Client: The target is a GGDEF domain-containing protein from Oscillospiraceae: MKNKMTEKLFELAYTDSMTEVQNRNAYEERLKKLRKPNANISRITVVVVDVNGLKEINDSYGHFSGDDAIKTVAKALKDTIGLKADIYRIGGDEFVCISESNVLPYISQFKDTIYFINNERLYNLSVSIGYSRFHEKYSKGIDDIICRADEKMYKDKKSKK

My starting minibinder is: MTKKEVKQLYKESLEMIDEAIKKSDGEERFLAKALKRATEDMEPTSGSAAQAQKSYKLIKEVLQS

Here is the predicted structure of the unmutated complex.
Amino acid sequence: MKNKMTEKLFELAYTDSMTEVQNRNAYEERLKKLRKPNANISRITVVVVDVNGLKEINDSYGHFSGDDAIKTVAKALKDTIGLKADIYRIGGDEFVCISESNVLPYISQFKDTIYFINNERLYNLSVSIGYSRFHEKYSKGIDDIICRADEKMYKDKKSKK
Amino acid sequence: MTKKEVKQLYKESLEMIDEAIKKSDGEERFLAKALKRATEDMEPTSGSAAQAQKSYKLIKEVLQS
Repeated sequence: MKNKMTEKLFELAYTDSMTEVQNRNAYEERLKKLRKPNANISRITVVVVDVNGLKEINDSYGHFSGDDAIKTVAKALKDTIGLKADIYRIGGDEFVCISESNVLPYISQFKDTIYFINNERLYNLSVSIGYSRFHEKYSKGIDDIICRADEKMYKDKKSKK
Repeated sequence: MTKKEVKQLYKESLEMIDEAIKKSDGEERFLAKALKRATEDMEPTSGSAAQAQKSYKLIKEVLQS
């Protein structure tokens, strides 16, 4: 039926088929709304998550292991940060979460979840995380919040090397 | 599956999407264009063989149903 085809097409266009979180298209549409001058970003927290060493996992343990790492991180995000945030997969190894609620306790739960799951994997499952919330004096728009979260994620990545 | 074969699957997916855009209008065309962007953002690597096969099958099923 027309409505079923349109729904399936929408799902495929805006959902990452591997992880079932929202994809880059969905993320870009959310950003268009948050970039409007009248958008209220005062409660926004952005969390940026990167899966470390994905190429090395694939090269050493095969592509199933790389896919498993991505799916595992996505599930951990959904079960923790996702309770208070929208989750987007925007690249092969990168996720962005956007929350309008207090997400900080769930970031801690996510880290704990990854730590305990890693004990059951043949490969080393590791992530880098950065987050930033709106600051009245420093945040000129959503892009400032995103940029700061990304910078903190990159700093976290460097500290783990 | 080789890196070349993965690239070919994404290329074939894009060709199917382009045909769907040509044959559709309104909301269907808008969504097909969005699907094109999602497919172009995928990086064809040998490490993505299973995902590429799954994506190709889903795209084909949706566009030919």

Where does it sit?

Consultant: Binder helices 2 and 3 lay L31, A34, L35, L58 and V62 against a largely hydrophobic target helix bearing L9, F10, L12, A13 and Y14. Binder Q51 and K54 hydrogen-bond to S17 in the following target loop. All structures and binding effects here are computed, not measured. Each mutant is made from, and compared with, the best design so far, the template.

Client: What does A34P+V62P do?

Consultant: It is predicted to destabilize the complex greatly, leaving no reliable pose. Binder A34 had touched target Y14 and N25, and V62 target K8, L9 and L12. Both sit in helices, which proline probably distorts.

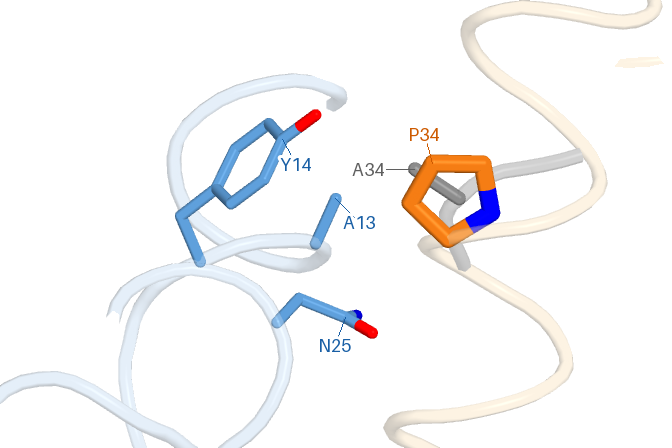
A34P near target A13, Y14 and N25, with the old side chain gray, the new orange and target residues blue. Only one of the repeated predictions is pictured each time, with dashes for its possible hydrogen bonds; only those that persist from model to model count as bonds in the text.

Client: And R37S+A38T+Q51N+K54T?

Consultant: It scores far below the template, and its placement is uncertain. Shorter side chains may cost binder R37 its contact with target N25, and Q51 and K54 their hydrogen bonds to target S17.

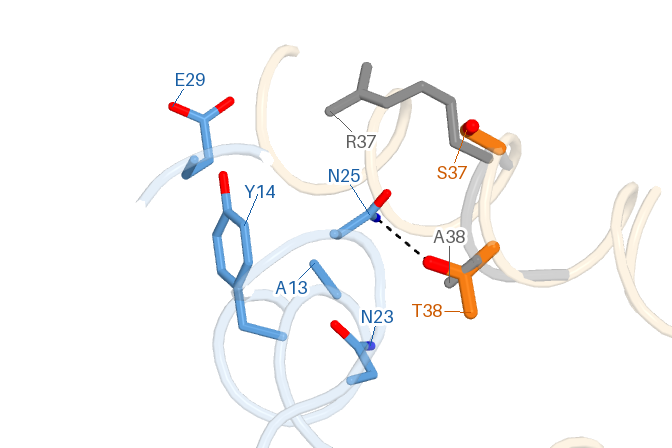
A38T and R37S near target A13, N23 and N25.

Client: E28M+V62E?

Consultant: The modelled interaction gets much weaker, with no dependable structure. Binder E28 had rested on target M5. V62E would put a charge beside target L9 and L12, a plausible penalty, though not an isolated one.

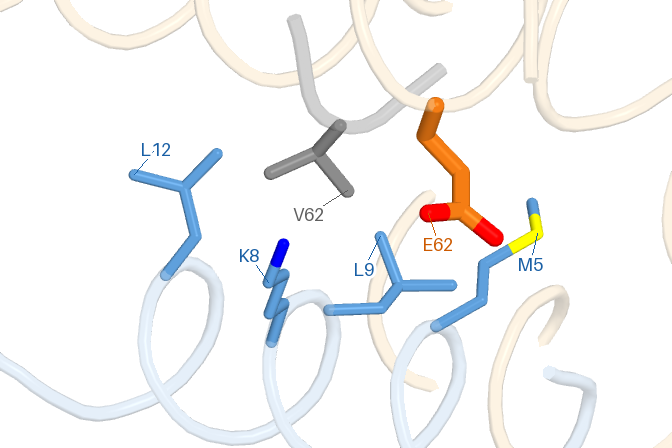
V62E laid onto the earlier pose, near target K8, L9 and L12.

Client: How about E28A+L35Y+S46M+V62L?

Consultant: This is computed to be very unfavorable, and no clear docking emerges. Binder L35 and V62 had shared target L9 and L12, so larger replacements may crowd that patch.

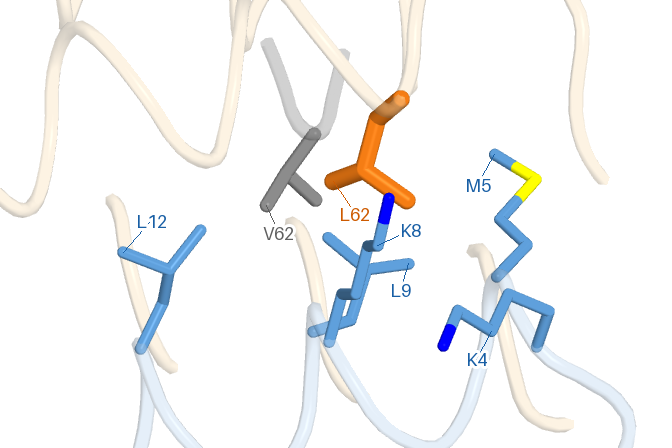
V62L near target K8, L9 and L12.

Client: L31M+L35F+G47A+L58V?

Consultant: It scores far below the template, without a trustworthy pose. Three binder leucines that covered the target helix from T6 to A13 change shape together. Their replacements remain hydrophobic, hinting that fit matters too.

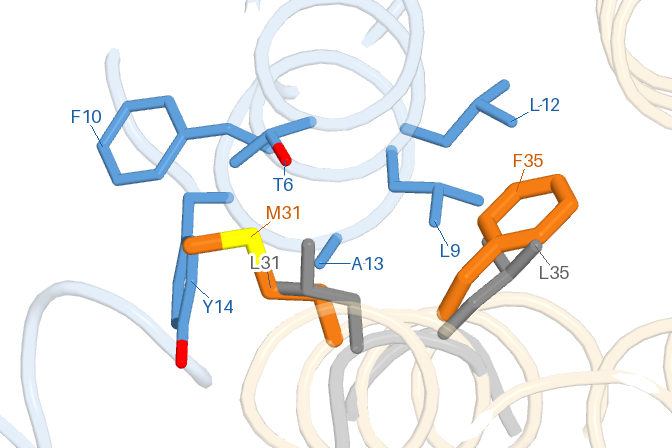
L31M and L35F near target L9, F10, L12 and A13.

Client: What about E28S+L31I+D41Q+I59M?

Consultant: This mutant is predicted to destabilize the complex severely, and its contacts cannot be assigned. Binder L31 had nestled against target T6, L9 and F10. Isoleucine branches nearer the backbone and may fit less well, but any of the edits could contribute.

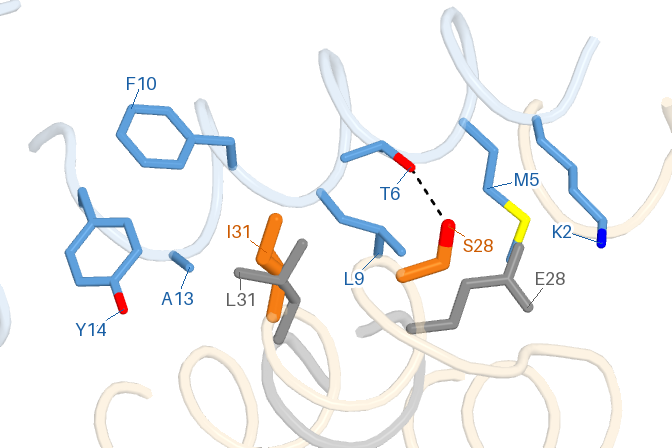
L31I and E28S near target M5, T6, L9 and F10.

Client: K54Y+V62D?

Consultant: The modelled interaction gets far weaker, and the pose is unresolved. The binder gives up the lysine that bonded to the backbone of target S17, while aspartate would bring a charge to the target's leucines.

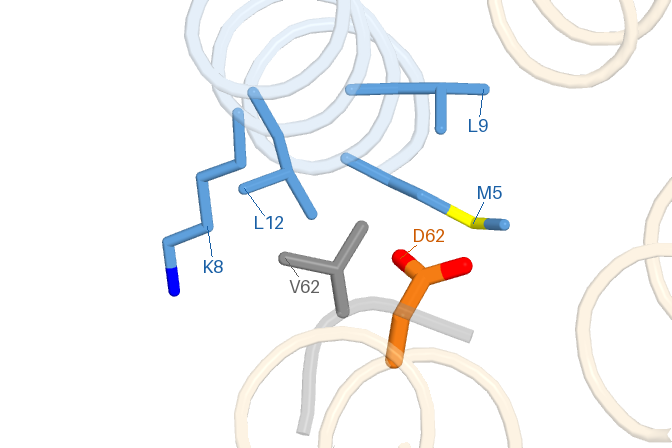
V62D laid onto the earlier pose, near target K8, L9 and L12.

Client: And S13L+D25E+S46V+S48D?

Consultant: It scores about level with the template, which stays. Binder positions 13 and 25 lie off the interface, V46 makes no lasting contact, and D48 grazes target M18 and R89. Binder V62 loses its packing, perhaps offset by new contacts from Q51 to target S17 and from L58 to target K8.

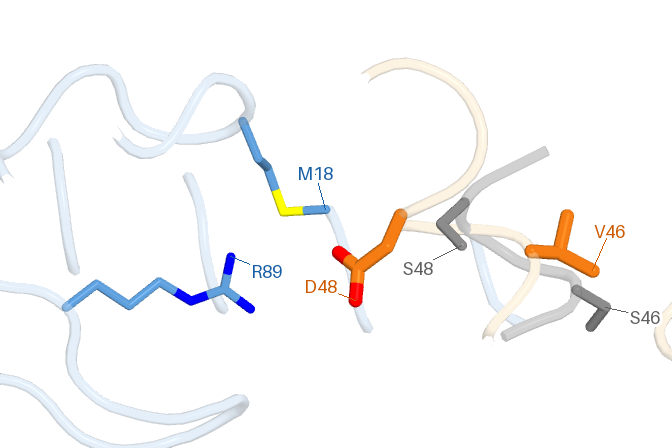
S48D and S46V near target M18 and R89, with the old binder laid onto the new pose.

Client: F30A+L31Y+A34F+I59V?

Consultant: That is computed to be strongly unfavorable, with no convincing placement. Binder L31 and A34 had sat against target F10 and Y14 respectively, where added aromatic rings may lack room.

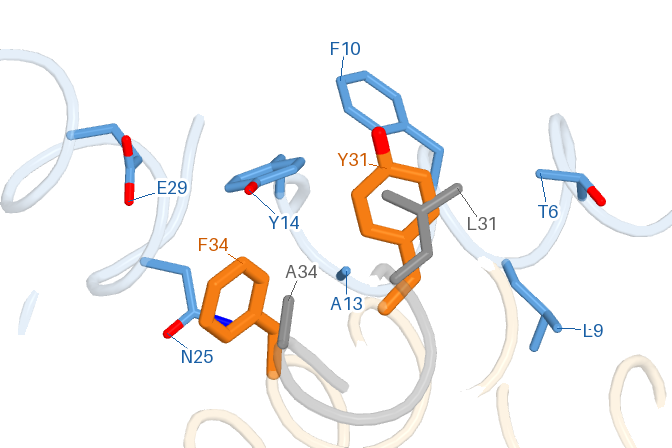
L31Y and A34F near target L9, F10, Y14 and N25.

Client: A34R+A38K?

Consultant: It scores far below the template and yields no credible pose. Both binder alanines lie on helix 2 close to target N25. Long, positively charged side chains probably obstruct that close approach.

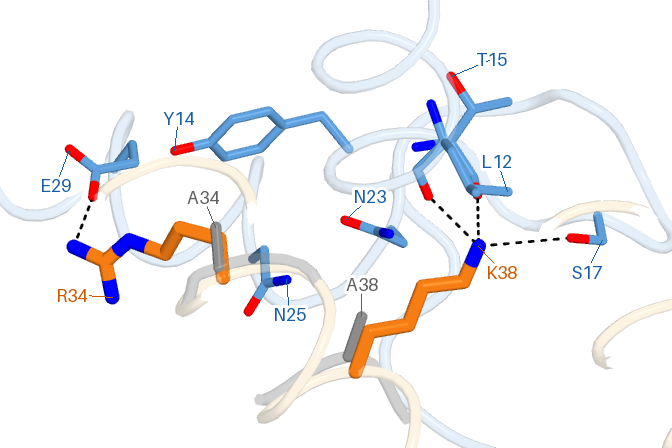
A34R and A38K near target Y14, N23 and N25.

Client: What does E28V+L35Q give?

Consultant: A much weaker modelled interaction, with uncertain geometry. Binder L35 had lain among target L9, L12 and A13, whose side chains offer glutamine no hydrogen-bond partner. That may explain it, although E28V also alters the residue facing target M5.

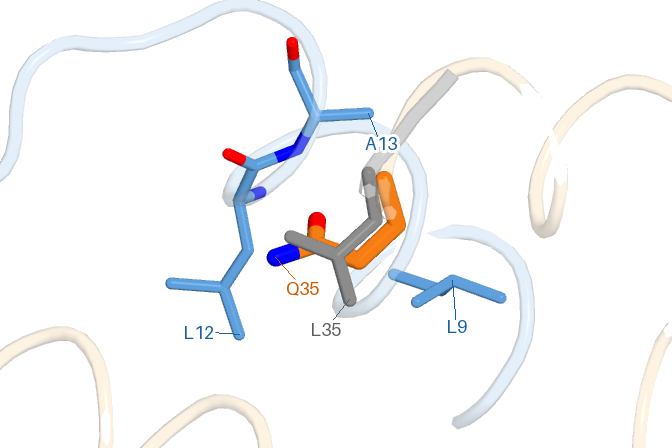
L35Q near target L9, L12 and A13.

Client: D25S+T45I?

Consultant: This is predicted to stabilize the complex greatly, and it becomes the template. Binder T45, at the end of helix 2, had no persistent contact, whereas I45 lies against target G91 and G92. Glycines leave their backbone exposed for a nonpolar side chain to cover. Hydrogen bonds also appear from binder S48 to target D67 and from Q51 to target D16, and binder K54 settles against target S17. Binder S25 stays off the interface, so T45I is the likelier cause, though it is not isolated.

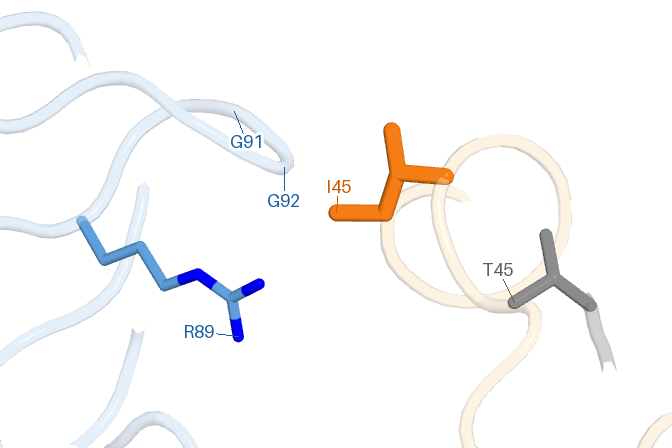
T45I near target R89, G91 and G92, with the old binder laid onto the new pose.

Client: L31I+L35V?

Consultant: It scores below the new template. Binder I31 keeps target L9 and F10 but loses T6, while V35 keeps the leucine's partners. Binder A34 also leaves target Y14, and S55 loses a hydrogen bond to target S17. Branching near the backbone may shift how helix 2 sits.

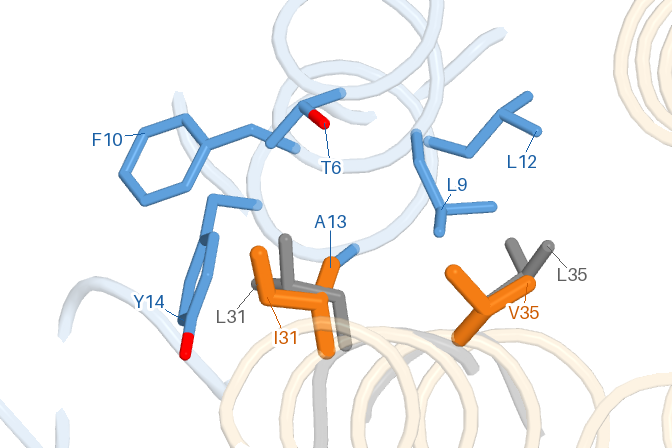
L31I and L35V near target T6, L9, F10 and L12.

Client: How about K3P+E28D+R37K+Q51K?

Consultant: It is computed to be unfavorable. Binder Q51 had hydrogen-bonded to target D16 and S17; lysine keeps only the packing on target M18 and approaches the like charge of target R89. Binder K37 trades a hydrogen bond to target N25 for a salt bridge with the target's E28, and binder D28 bonds to target T6. These apparently fail to compensate, and binder S48 also loses target D67.

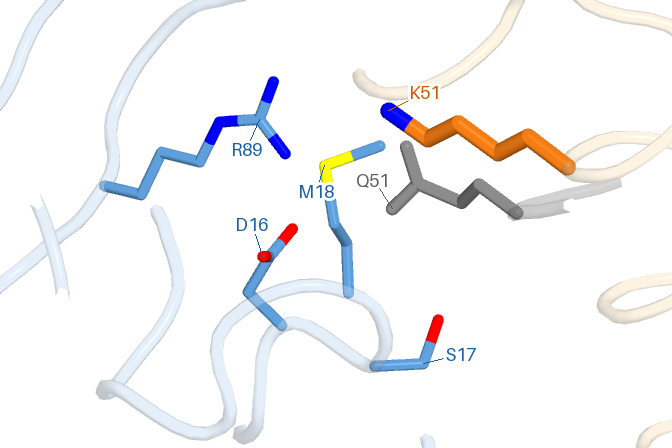
Q51K near target D16, S17, M18 and R89.

Client: K3Q+E27D+G47P+V62A?

Consultant: The modelled interaction gets weaker. Binder A62 reaches target K8 but no longer L9 or L12, and the shorter binder D27 lets go of target T6. Binder Q51 and K54 also lose contacts with target S17, so the cost may be spread across the site.

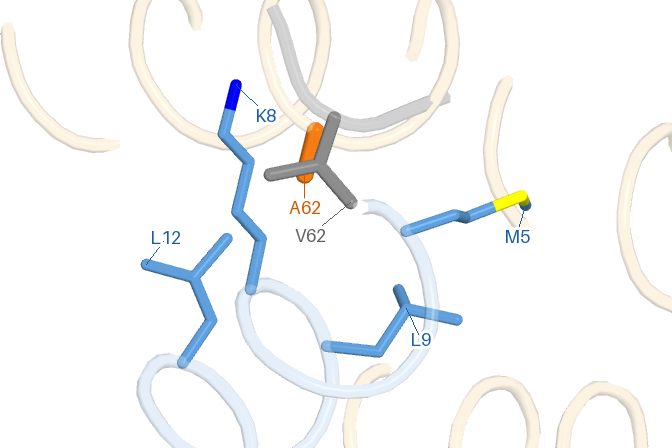
V62A near target K8, L9 and L12.

Client: L31V+D41Q+G47A+A50R?

Consultant: It scores far below the template. Binder Q41 and R50 gain packing on target R24 and F64 respectively, but binder V31 misses target T6, E28 leaves target M5, and Q51 loses its bond to target D16. The losses seem to dominate, though the contacts do not fully explain so large a drop.

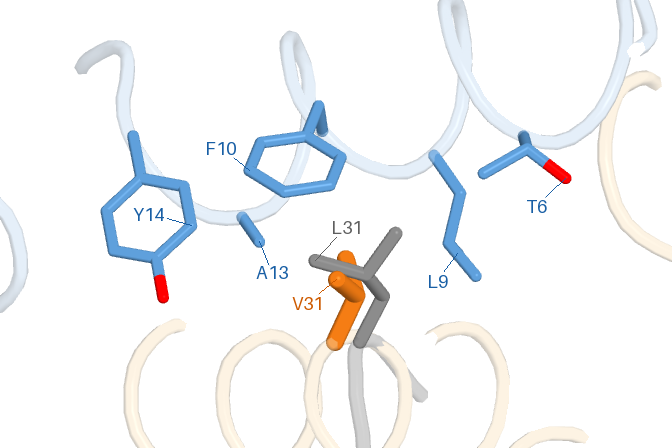
L31V near target T6, L9 and F10.

Client: And M42Q+G47D+A49P+S55T?

Consultant: The modelled interaction gets stronger, and all four edits pass into the template. Binder G47 had only brushed target H63; now D47 makes a backbone hydrogen bond to it and P49 rests against it. Proline is often tolerated at the start of a helix and may steady this turn into helix 3. Binder T55 keeps the hydrogen bond to target S17, and Q42 remains marginal. The gain comes despite binder K54 losing a salt bridge to target E20.

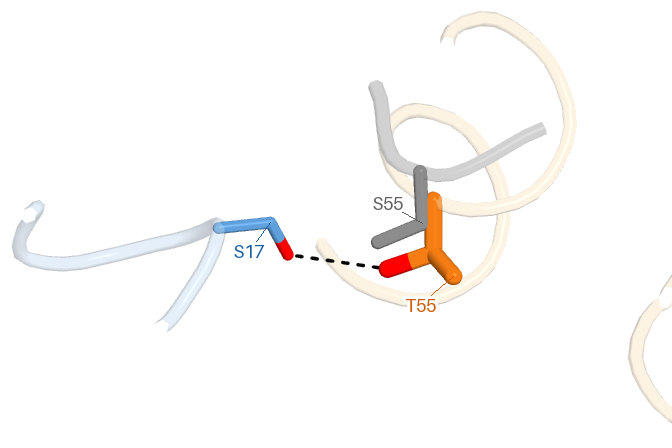
S55T near target S17.

Client: E27I+F30W+L35Y+L63W?

Consultant: This is predicted to destabilize the complex greatly. Binder I27 meets target T6, W63 gains target M5 and L9, Y35 retains target L12 and A13, and W30 only skims target Y14. However, binder A34 loses target Y14, T55 its bond to target S17, and V62 target K8. The added bulk may pry the helices away from their close fit.

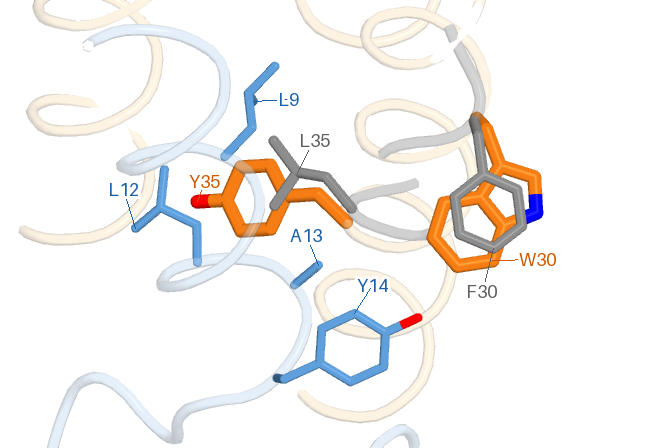
L35Y and F30W near target L9, L12, A13 and Y14.

Client: Which design comes out best?

Consultant: The one carrying D25S+M42Q+T45I+G47D+A49P+S55T scores far above the start, with a confidently predicted interface: MTKKEVKQLYKESLEMIDEAIKKSSGEERFLAKALKRATEDQEPISDSPAQAQKTYKLIKEVLQS

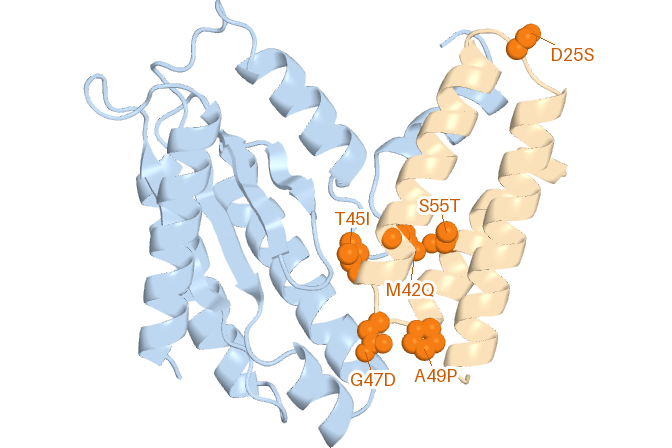
The final complex, with the target pale blue, the binder pale orange and side chains that differ from the start as orange spheres.

Client: What does this target want from a binder?

Consultant: The predictions favor a closely fitted aliphatic face against the target's first helix: binder leucines at 31, 35 and 58, valine at 62, and small alanines at 34 and 38. Toward the target loop around S17, they favor hydrogen bonding from binder Q51, K54 and T55. The gains accompany a wider footprint, with nonpolar I45 on target G91, S48 bonding to target D67, and D47 and P49 at target H63.

They disfavor mutants with aromatics at binder 31, 34 or 35, shorter or differently branched residues at 31 or 35, charges at 34, 38 or 62, lysine at 51, or proline at 34 or 62. Since every mutant combines edits, each single-position preference remains an inference.